# An antibody Fv against a DUF1450 protein

The target, a DUF1450 domain-containing protein from Thermoprotei: MKIKILCSDKYWCYTLSSWVYEVKDLIESEFSDDVEVFEETCSDCEDTQLYINGELVLIGIPSEEGYLLEIIRKYLRSRGTT

The starting Fv: VH: QVQLVQSGAEVKKPGSSVKVSCKASGYNFEVHMMHWVRQAPGQGLEWMGWIYPKDDGTQYNEKFKGRVTITADKSTSTAYMELSSLRSEDTAVYYCARGGRIFSYWGQGTTVTVSS VL: DIQMTQSPSSLSASVGDRVTITCKASQNINKYLAWYQQKPGKAPKSLISSATRLNSGVPSRFSGSGSGTDFTLTISSLQPEDFATYFCQQDYGKAFTFGQGTKVEIK

Predicted structure:
Amino acid sequence: MKIKILCSDKYWCYTLSSWVYEVKDLIESEFSDDVEVFEETCSDCEDTQLYINGELVLIGIPSEEGYLLEIIRKYLRSRGTT
Amino acid sequence: QVQLVQSGAEVKKPGSSVKVSCKASGYNFEVHMMHWVRQAPGQGLEWMGWIYPKDDGTQYNEKFKGRVTITADKSTSTAYMELSSLRSEDTAVYYCARGGRIFSYWGQGTTVTVSS
Amino acid sequence: DIQMTQSPSSLSASVGDRVTITCKASQNINKYLAWYQQKPGKAPKSLISSATRLNSGVPSRFSGSGSGTDFTLTISSLQPEDFATYFCQQDYGKAFTFGQGTKVEIK
Repeated sequence: MKIKILCSDKYWCYTLSSWVYEVKDLIESEFSDDVEVFEETCSDCEDTQLYINGELVLIGIPSEEGYLLEIIRKYLRSRGTT
Repeated sequence: QVQLVQSGAEVKKPGSSVKVSCKASGYNFEVHMMHWVRQAPGQGLEWMGWIYPKDDGTQYNEKFKGRVTITADKSTSTAYMELSSLRSEDTAVYYCARGGRIFSYWGQGTTVTVSS
Repeated sequence: DIQMTQSPSSLSASVGDRVTITCKASQNINKYLAWYQQKPGKAPKSLISSATRLNSGVPSRFSGSGSGTDFTLTISSLQPEDFATYFCQQDYGKAFTFGQGTKVEIK
């Protein structure tokens, strides 16, 4: 799967990116899929955003790393059941 | 087993420079921000800046503008903080810390003493 | 820069006491506040993130509350190992700032 981080600001972008990398191995193992992570700059975006396979999953930054993991899990599980 | 190991204590003269190292292990060094924080004797914590090793992006506390340089060597997983034009008030323990928003992992600290 | 002001600067307490430490931000920081514990000669240890979330391995007698500008760390029943200095830290702005610290001493 492809995780894209659309970056409005370097600090928030680097924060979200580091959290994605913290959970990358867990997501790869749990969902049996390779995770490719890449960042793209968006100078006219108000918020940093996270996409999975081109689909918008998150606007802004969650309060902590563990919350990001749950957001990704819920998204991936919902698609696996449909 | 995130581990941050800093270089040893230093004694410096006013007007000189110091460069403190922080060797990281147990995680992917280049995709996590590294912060530097100092603590003067009997004082609180003071954030100095961060680096993102993947692209060498930095931000510094304006208090240290022009005196602090934070760098990273991805090949050795080591971050560096250099403070120039040292003054007696720069006497402190200097910490590296890994974190995006909270500092969950800290180095052991490096004591820098500036005395004439 | 966002100023963080702690109260009190120090306090004396006995084992079993309820201890309350406050932290005020100079502007609205939402819930982007952390609490740290530091013992002499040691690096700080993170206790609470996002104002209220207890970090893994931290005893349940620690709790955090507040949002906006006013935040509180509470120790419900002080233990011998809790005598330390406590710091708040904001991570809302681009420049991180810490409170000046609150020293909790044995009475």

Binder residues are marked HC (heavy chain) or LC (light chain) and numbered sequentially along each chain, not by an antibody scheme. Unmarked residues belong to the target.

The site joins a helical stretch, rich in aromatic residues such as Tyr11, Trp12 and Tyr14, to a loop running from Ile61 to Glu64. Initially the HC lies mainly along the helix, while the LC reaches Tyr11 and the loop. None of these binders has been made or tested; all structures and binding effects are predictions.

## The helix and its neighbouring loop

The variant HC Tyr52→Asn/HC Arg98→Phe/LC Ser50→Asp is expected to be a weaker binder than the starting design. The original side chains pack against Tyr14 and hydrogen-bond to Ser17 (HC Tyr52), pair with Glu22 (HC Arg98), and bond to the Ser63 backbone (LC Ser50). The variant has no reliable pose, but losing a ring and a positive charge while adding an acid near Glu64 could all contribute.

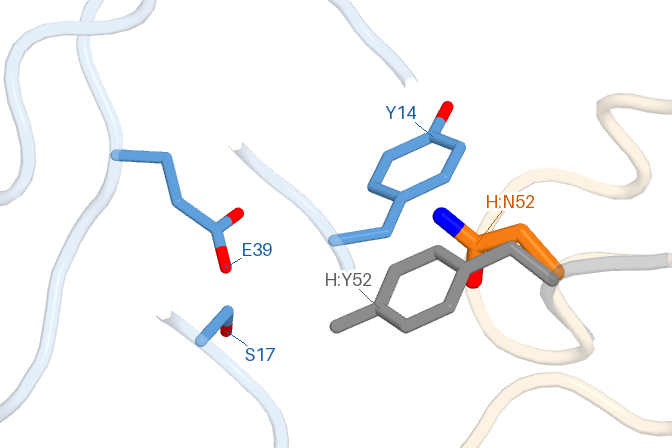
HC Tyr52→Asn beside Tyr14, Ser17 and Glu39, with the old side chain gray, the new one orange and target residues blue. Dashes in these pictures mark polar contacts in a single prediction; the text goes by what most predictions agree on, which may be fewer bonds.

With HC Ile102→Ala/LC Lys31→Asn, the Fv is expected to be a stronger binder, and this becomes the best design so far. Neither position touches the target consistently, before or after, so any effect is probably indirect. Elsewhere, HC His35 gains packing and a hydrogen bond with Tyr11, and HC Trp50 reaches Lys10. HC Tyr52 loses its bond to Ser17, and HC Arg101 leaves Thr15.

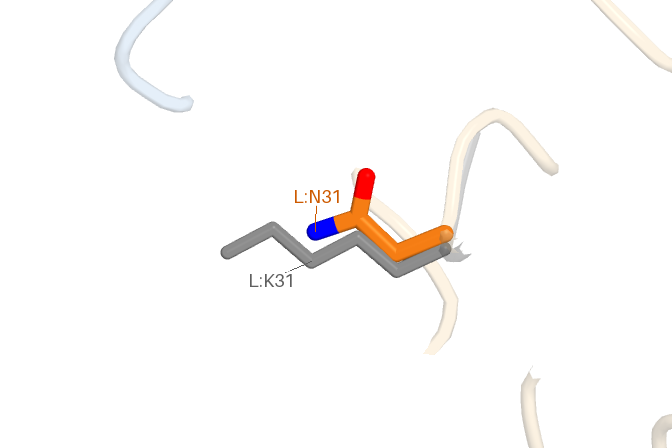
LC Lys31→Asn, with no target residue close enough to draw.

HC Trp50→Tyr/HC Tyr52→Leu/HC Phe103→Asp is expected to give a much weaker binder. HC Trp50 had spanned Lys10, Tyr11 and Tyr14, HC Tyr52 had rested on Tyr14, and HC Phe103 had grazed Tyr11. No dependable pose emerges. Smaller side chains may cover these tyrosines poorly, and the aspartate puts charge in a formerly nonpolar position.

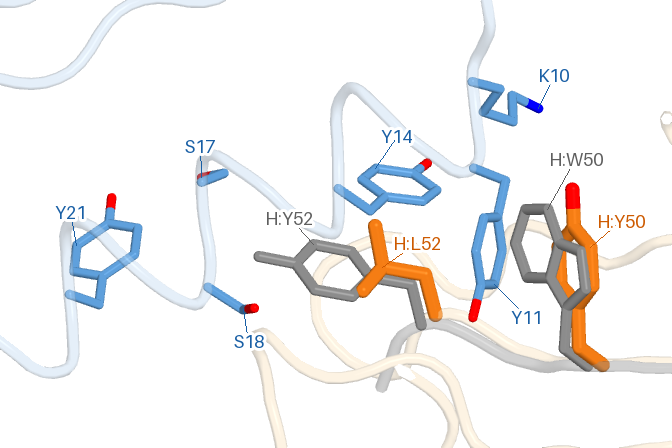
HC Trp50→Tyr/HC Tyr52→Leu near Lys10, Tyr11 and Tyr14.

A weaker binder is expected from HC Gly99→Pro/LC Ser50→Leu/LC Asp91→Thr. LC Asp91 had packed against Trp12 and made a backbone hydrogen bond with it; threonine only brushes Tyr11 and Trp12. The leucine trades a faint contact with Ser63 for one with Pro62, and the proline loses glycine's light touch on Tyr11. As the pose shifts, HC Lys54 swaps Tyr21 for a salt bridge with Glu39, and HC His35 loses its bond to Tyr11.

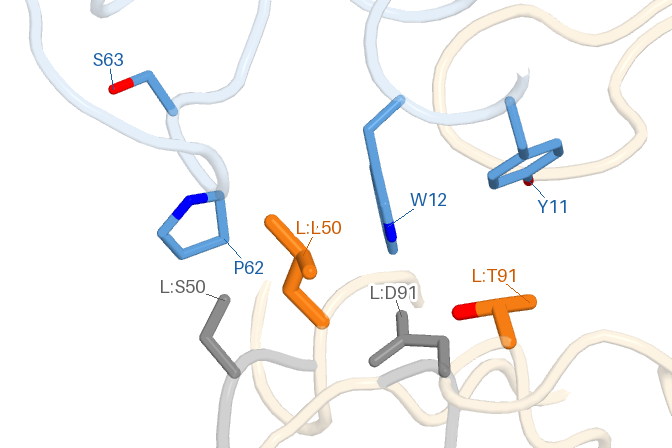
LC Asp91→Thr/LC Ser50→Leu with Tyr11, Trp12, Pro62 and Ser63.

## The Tyr11 and Trp12 patch

The variant LC Asn30→Arg/LC Phe96→His is expected to bind about as well as the best design so far and is not kept. Histidine packs against Tyr11 as phenylalanine did. The arginine forms a salt bridge with Asp47 where asparagine had no lasting contact. Such peripheral ion pairs often bring little, because water competes for both charges.

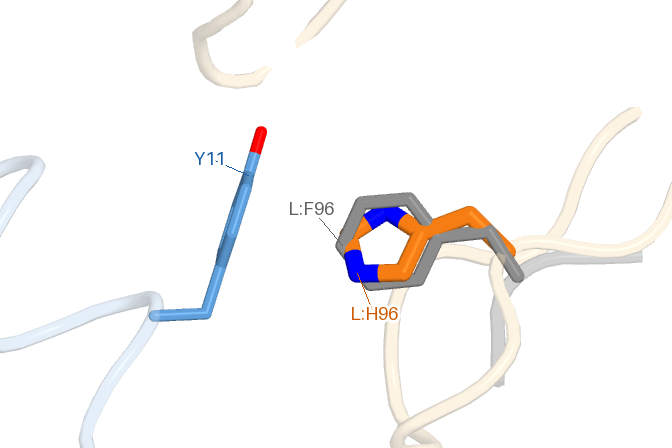
LC Phe96→His beside Tyr11.

HC Asn28→Leu/HC Val31→Gln/LC Tyr32→Phe is expected to make a weaker binder. HC position 28 stays clear of the target, and either ring at LC position 32 packs on Trp12. HC Gln31 makes a backbone hydrogen bond with Ser18 but gives up valine's packing on Tyr21, which also loses its bond to HC Lys54. Uncovering that tyrosine may be the cost.

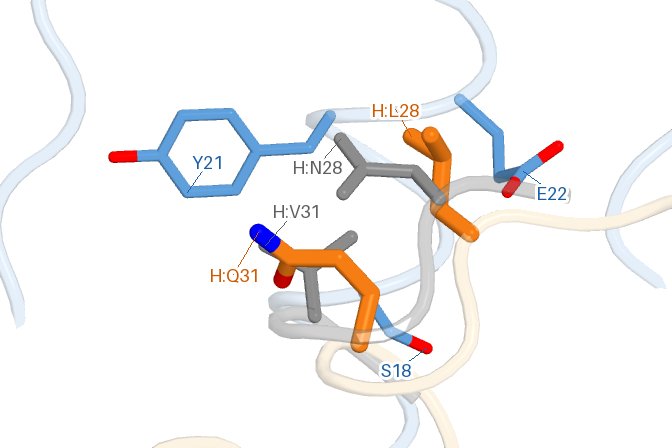
HC Val31→Gln/HC Asn28→Leu near Ser18, Tyr21 and Glu22.

On its own, LC Phe96→His is expected to leave binding essentially unchanged, and it is set aside. Both side chains lie against Tyr11, suggesting that a smaller, more polar ring serves equally well here.

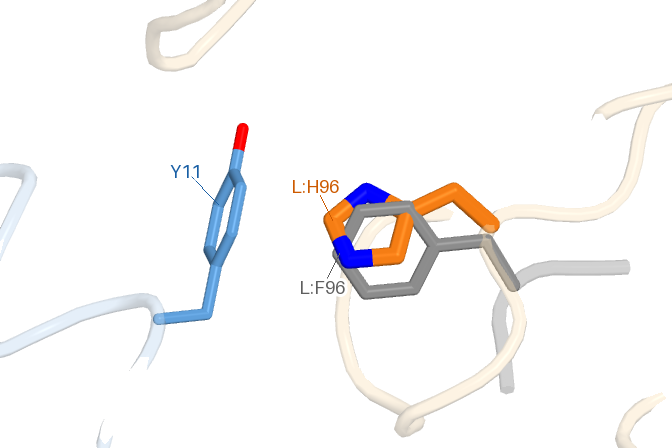
The single substitution LC Phe96→His next to Tyr11.

The combination HC His35→Asn/LC Ser49→Trp/LC Phe96→Val is expected to be a far weaker binder. It removes two rings that packed on Tyr11, one of which, HC His35, also hydrogen-bonded to it. Meanwhile, a bulky indole replaces a small framework serine that skimmed Ser63. With no trustworthy pose, lost packing and crowding both remain possible causes.

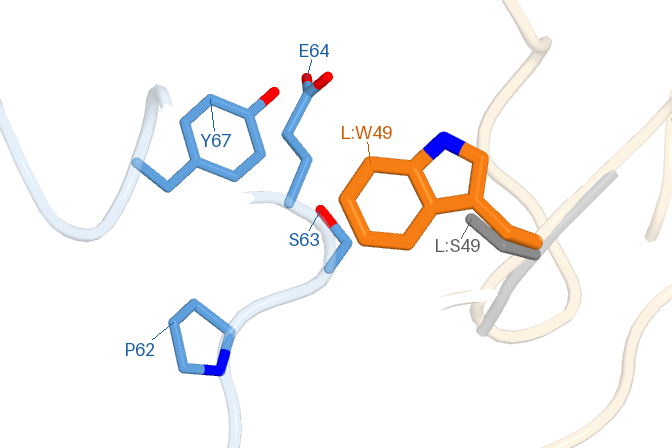
LC Ser49→Trp by Pro62, Ser63, Glu64 and Tyr67.

LC Tyr32→Phe alone is expected to yield a stronger binder and is carried forward. Packing on Trp12 persists, so the contacts do not explain the gain; perhaps the hydroxyl was costly to remove from water. The result suggests that the earlier variant containing this substitution suffered from its HC changes.

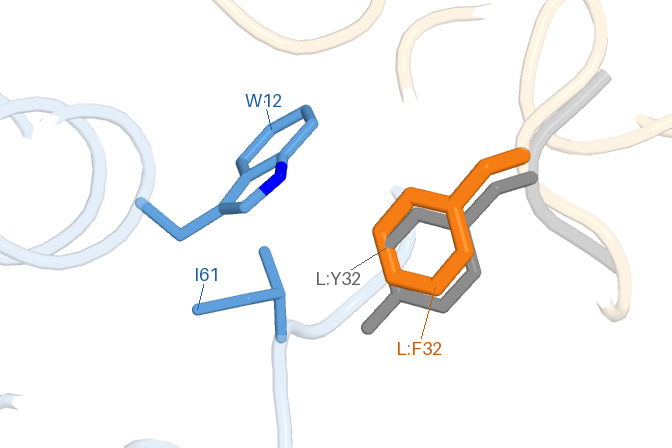
LC Tyr32→Phe with Trp12 and Ile61.

With LC Asp91→His/LC Lys94→Gly, the design is expected to be a weaker binder. Packing on Trp12 at LC position 91 gives way to a backbone hydrogen bond with Tyr11, and the lysine's marginal contact with Asp9 disappears. In the shifted pose, HC Tyr52 and HC Lys54 engage Glu39, and HC Arg101 bonds to the Ser63 backbone. These gains apparently do not offset HC His35 leaving Tyr11 and HC His32 losing its bond to Glu22.

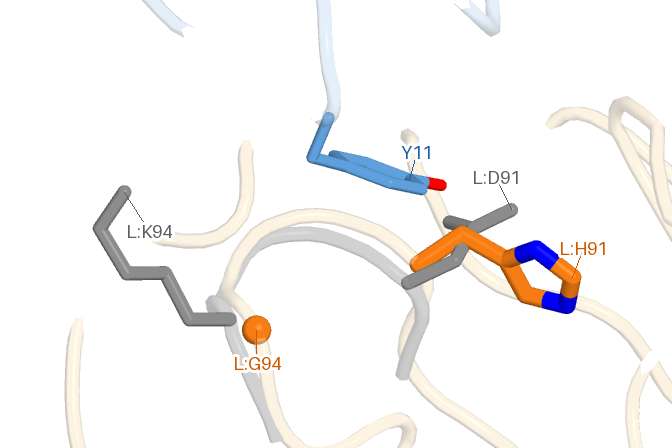
LC Asp91→His/LC Lys94→Gly near Tyr11.

## Tyr14 and Glu64

A much weaker binder is expected from HC Trp50→Glu/HC Lys54→Met/LC Arg53→Gln. The broad indole over Lys10, Tyr11 and Tyr14 becomes a carboxylate, and the lysine that bonded to Tyr21 becomes nonpolar. LC Arg53 had packed along Ser63 and Glu64, bonding to the backbone of the first and pairing with the charge of the second; neutral glutamine cannot form that salt bridge. The variant's pose is uncertain.

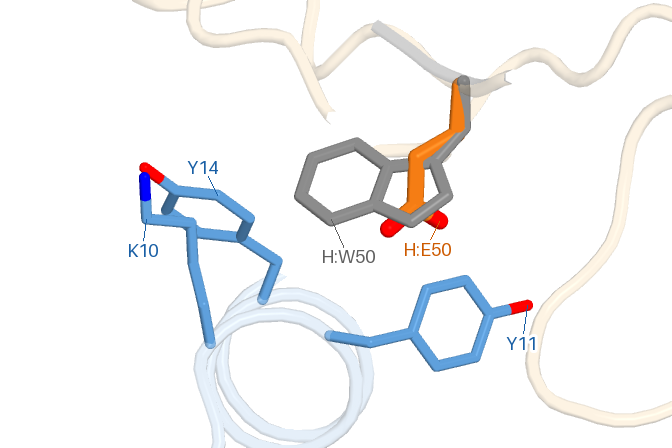
HC Trp50→Glu facing Lys10, Tyr11 and Tyr14.

HC Tyr52→Val/LC Arg53→Asp is expected to be a far weaker binder too, with no convincing pose. Valine offers less surface than the ring that packed on Tyr14, and aspartate would presumably repel Glu64, which arginine attracted. Their separate effects are unresolved.

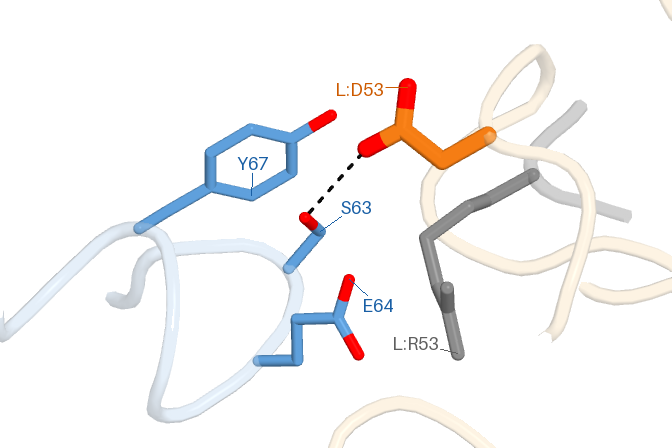
LC Arg53→Asp near Ser63, Glu64 and Tyr67.

## The CDR3 loops and the helix face

The variant LC Gly93→Ser/LC Lys94→Gly/LC Phe96→His is expected to be a stronger binder and becomes the best design so far. LC Ser93 and LC Gly94 now brush Tyr11, the faint Asp9 contact goes, and LC His96 preserves the ring packing. LC Asp91 gains a backbone hydrogen bond with Tyr11 as HC His35 and HC Gly100 lose theirs to it, and HC Arg101 bonds to the Ser63 backbone. Since the histidine was neutral alone and the glycine appeared in a weaker variant, the benefit may lie in the serine or in the combined reshaping of CDR-L3.

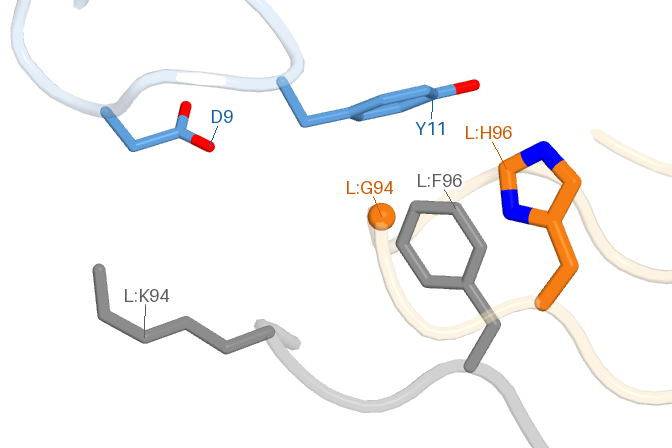
LC Phe96→His/LC Lys94→Gly with Asp9 and Tyr11.

HC Gly99→Ile/HC Arg101→Gly/LC Asp91→His is expected to produce a stronger binder and is kept. HC position 99 makes no steady contact either way, and LC His91 retains the backbone bond with Tyr11. HC Arg101 had packed on Trp19 and bonded to Ser63, whereas glycine merely skims Trp19 and Ser63 through Glu65.

Removing that long side chain may let the partners settle differently. HC Ala102 gains a backbone hydrogen bond with Glu65, LC Phe32 reaches Ile61, and HC Arg98 regains its starting salt bridge with Glu22. HC His32 releases Glu22, and HC Trp50 releases Lys10. LC Asp91→His has now appeared with both outcomes, so its value may depend on its surroundings.

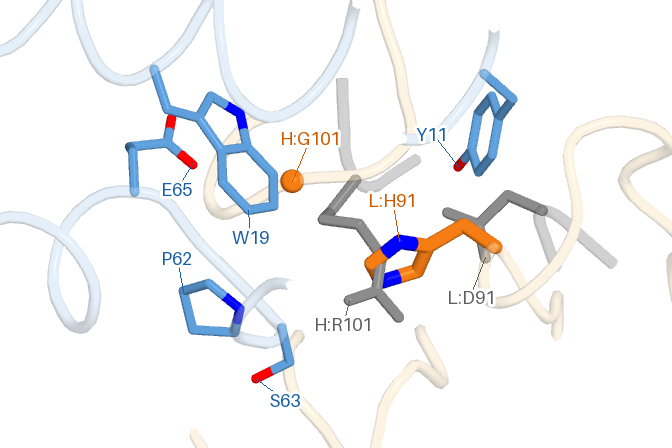
HC Arg101→Gly/LC Asp91→His among Tyr11, Trp19, Pro62, Ser63 and Glu65.

HC Gly100→Ser is expected to bind comparably and is not adopted. Glycine only grazed Trp19, while serine hydrogen-bonds to Trp19 and Glu65, and HC Phe103 gains packing on Glu65. The new bonds may simply replace bonds to water.

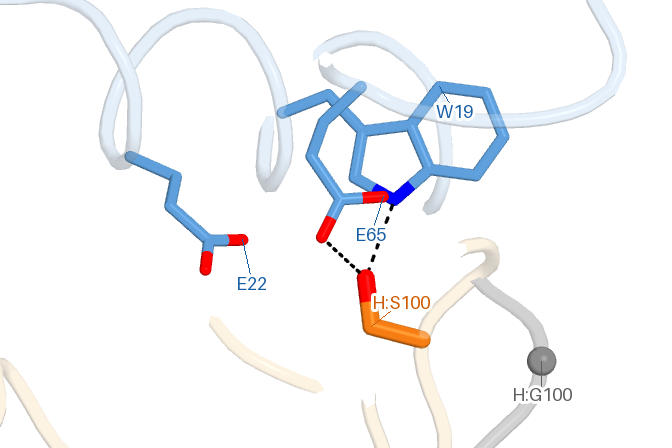
HC Gly100→Ser with Trp19, Glu22 and Glu65.

LC Phe32→Tyr/LC His91→Asn/LC Ser93→Ile is expected to give a weaker binder. The pose shifts, and the ring at LC position 32 moves from Ile61, Pro62 and Ser63 to Trp12. LC Asn91 bonds to Tyr11 and packs on it and Trp12, while LC Ile93 loses serine's slight Tyr11 contact. HC His32 recovers Glu22, but LC Tyr92 and LC His96 lose hydrogen bonds to Trp12 and Tyr11, respectively. The outcome is consistent with the earlier preference for phenylalanine.

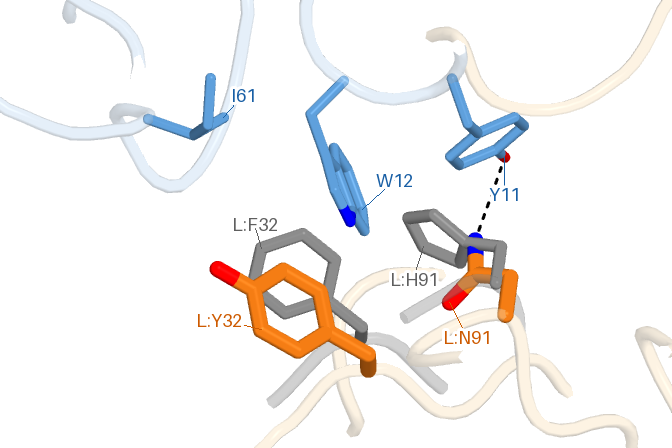
LC Phe32→Tyr/LC His91→Asn near Tyr11, Trp12 and Ile61.

With HC Tyr52→Lys/HC Arg98→Tyr, a much weaker binder is expected. No reliable pose is found. The variant gives up the ring on Tyr14 and the charge facing Glu22, which suggests that aromatic and cationic groups cannot simply trade places here.

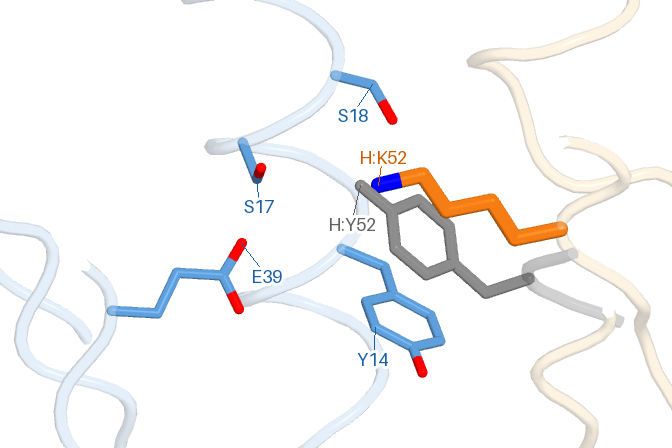
HC Tyr52→Lys near Tyr14, Ser17, Ser18 and Glu39.

## The whole interface

The best design overall carries HC Gly99→Ile/HC Arg101→Gly/HC Ile102→Ala and LC Lys31→Asn/LC Tyr32→Phe/LC Asp91→His/LC Gly93→Ser/LC Lys94→Gly/LC Phe96→His. It is expected to be a much stronger binder than the start, and its interface is predicted with confidence.

Its sequence: VH: QVQLVQSGAEVKKPGSSVKVSCKASGYNFEVHMMHWVRQAPGQGLEWMGWIYPKDDGTQYNEKFKGRVTITADKSTSTAYMELSSLRSEDTAVYYCARIGGAFSYWGQGTTVTVSS VL: DIQMTQSPSSLSASVGDRVTITCKASQNINNFLAWYQQKPGKAPKSLISSATRLNSGVPSRFSGSGSGTDFTLTISSLQPEDFATYFCQQHYSGAHTFGQGTKVEIK

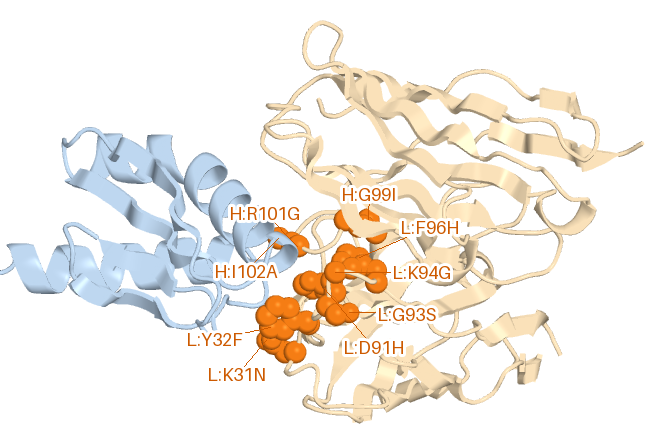
The final complex, with the target pale blue, the binder pale orange and side chains that differ from the start as orange spheres.

Along the helix, the predictions favor broad aromatic and nonpolar surfaces: HC Met33 and HC Trp50 over Tyr11 and Tyr14, HC Tyr52 on Tyr14, and HC Val31 on Tyr21. Hydrogen bonds accompany this packing, from HC Asp55 to Tyr14, LC His91 and LC His96 to Tyr11, and LC Tyr92 to Trp12.

At the acidic positions they favor arginines, HC Arg98 for Glu22 and LC Arg53 for Glu64. Around the loop they favor phenylalanine over tyrosine at LC position 32, small polar residues at LC positions 31, 49 and 50 to bond with Ser63 and Glu64, and compact HC Gly101 and HC Ala102 beside Glu65.

They disfavor replacing HC Trp50, HC Tyr52 or either arginine, and putting bulk or negative charge at LC positions 49 and 50, although all of that evidence comes from combined substitutions. An extra salt bridge or hydrogen bond does not by itself ensure stronger predicted binding.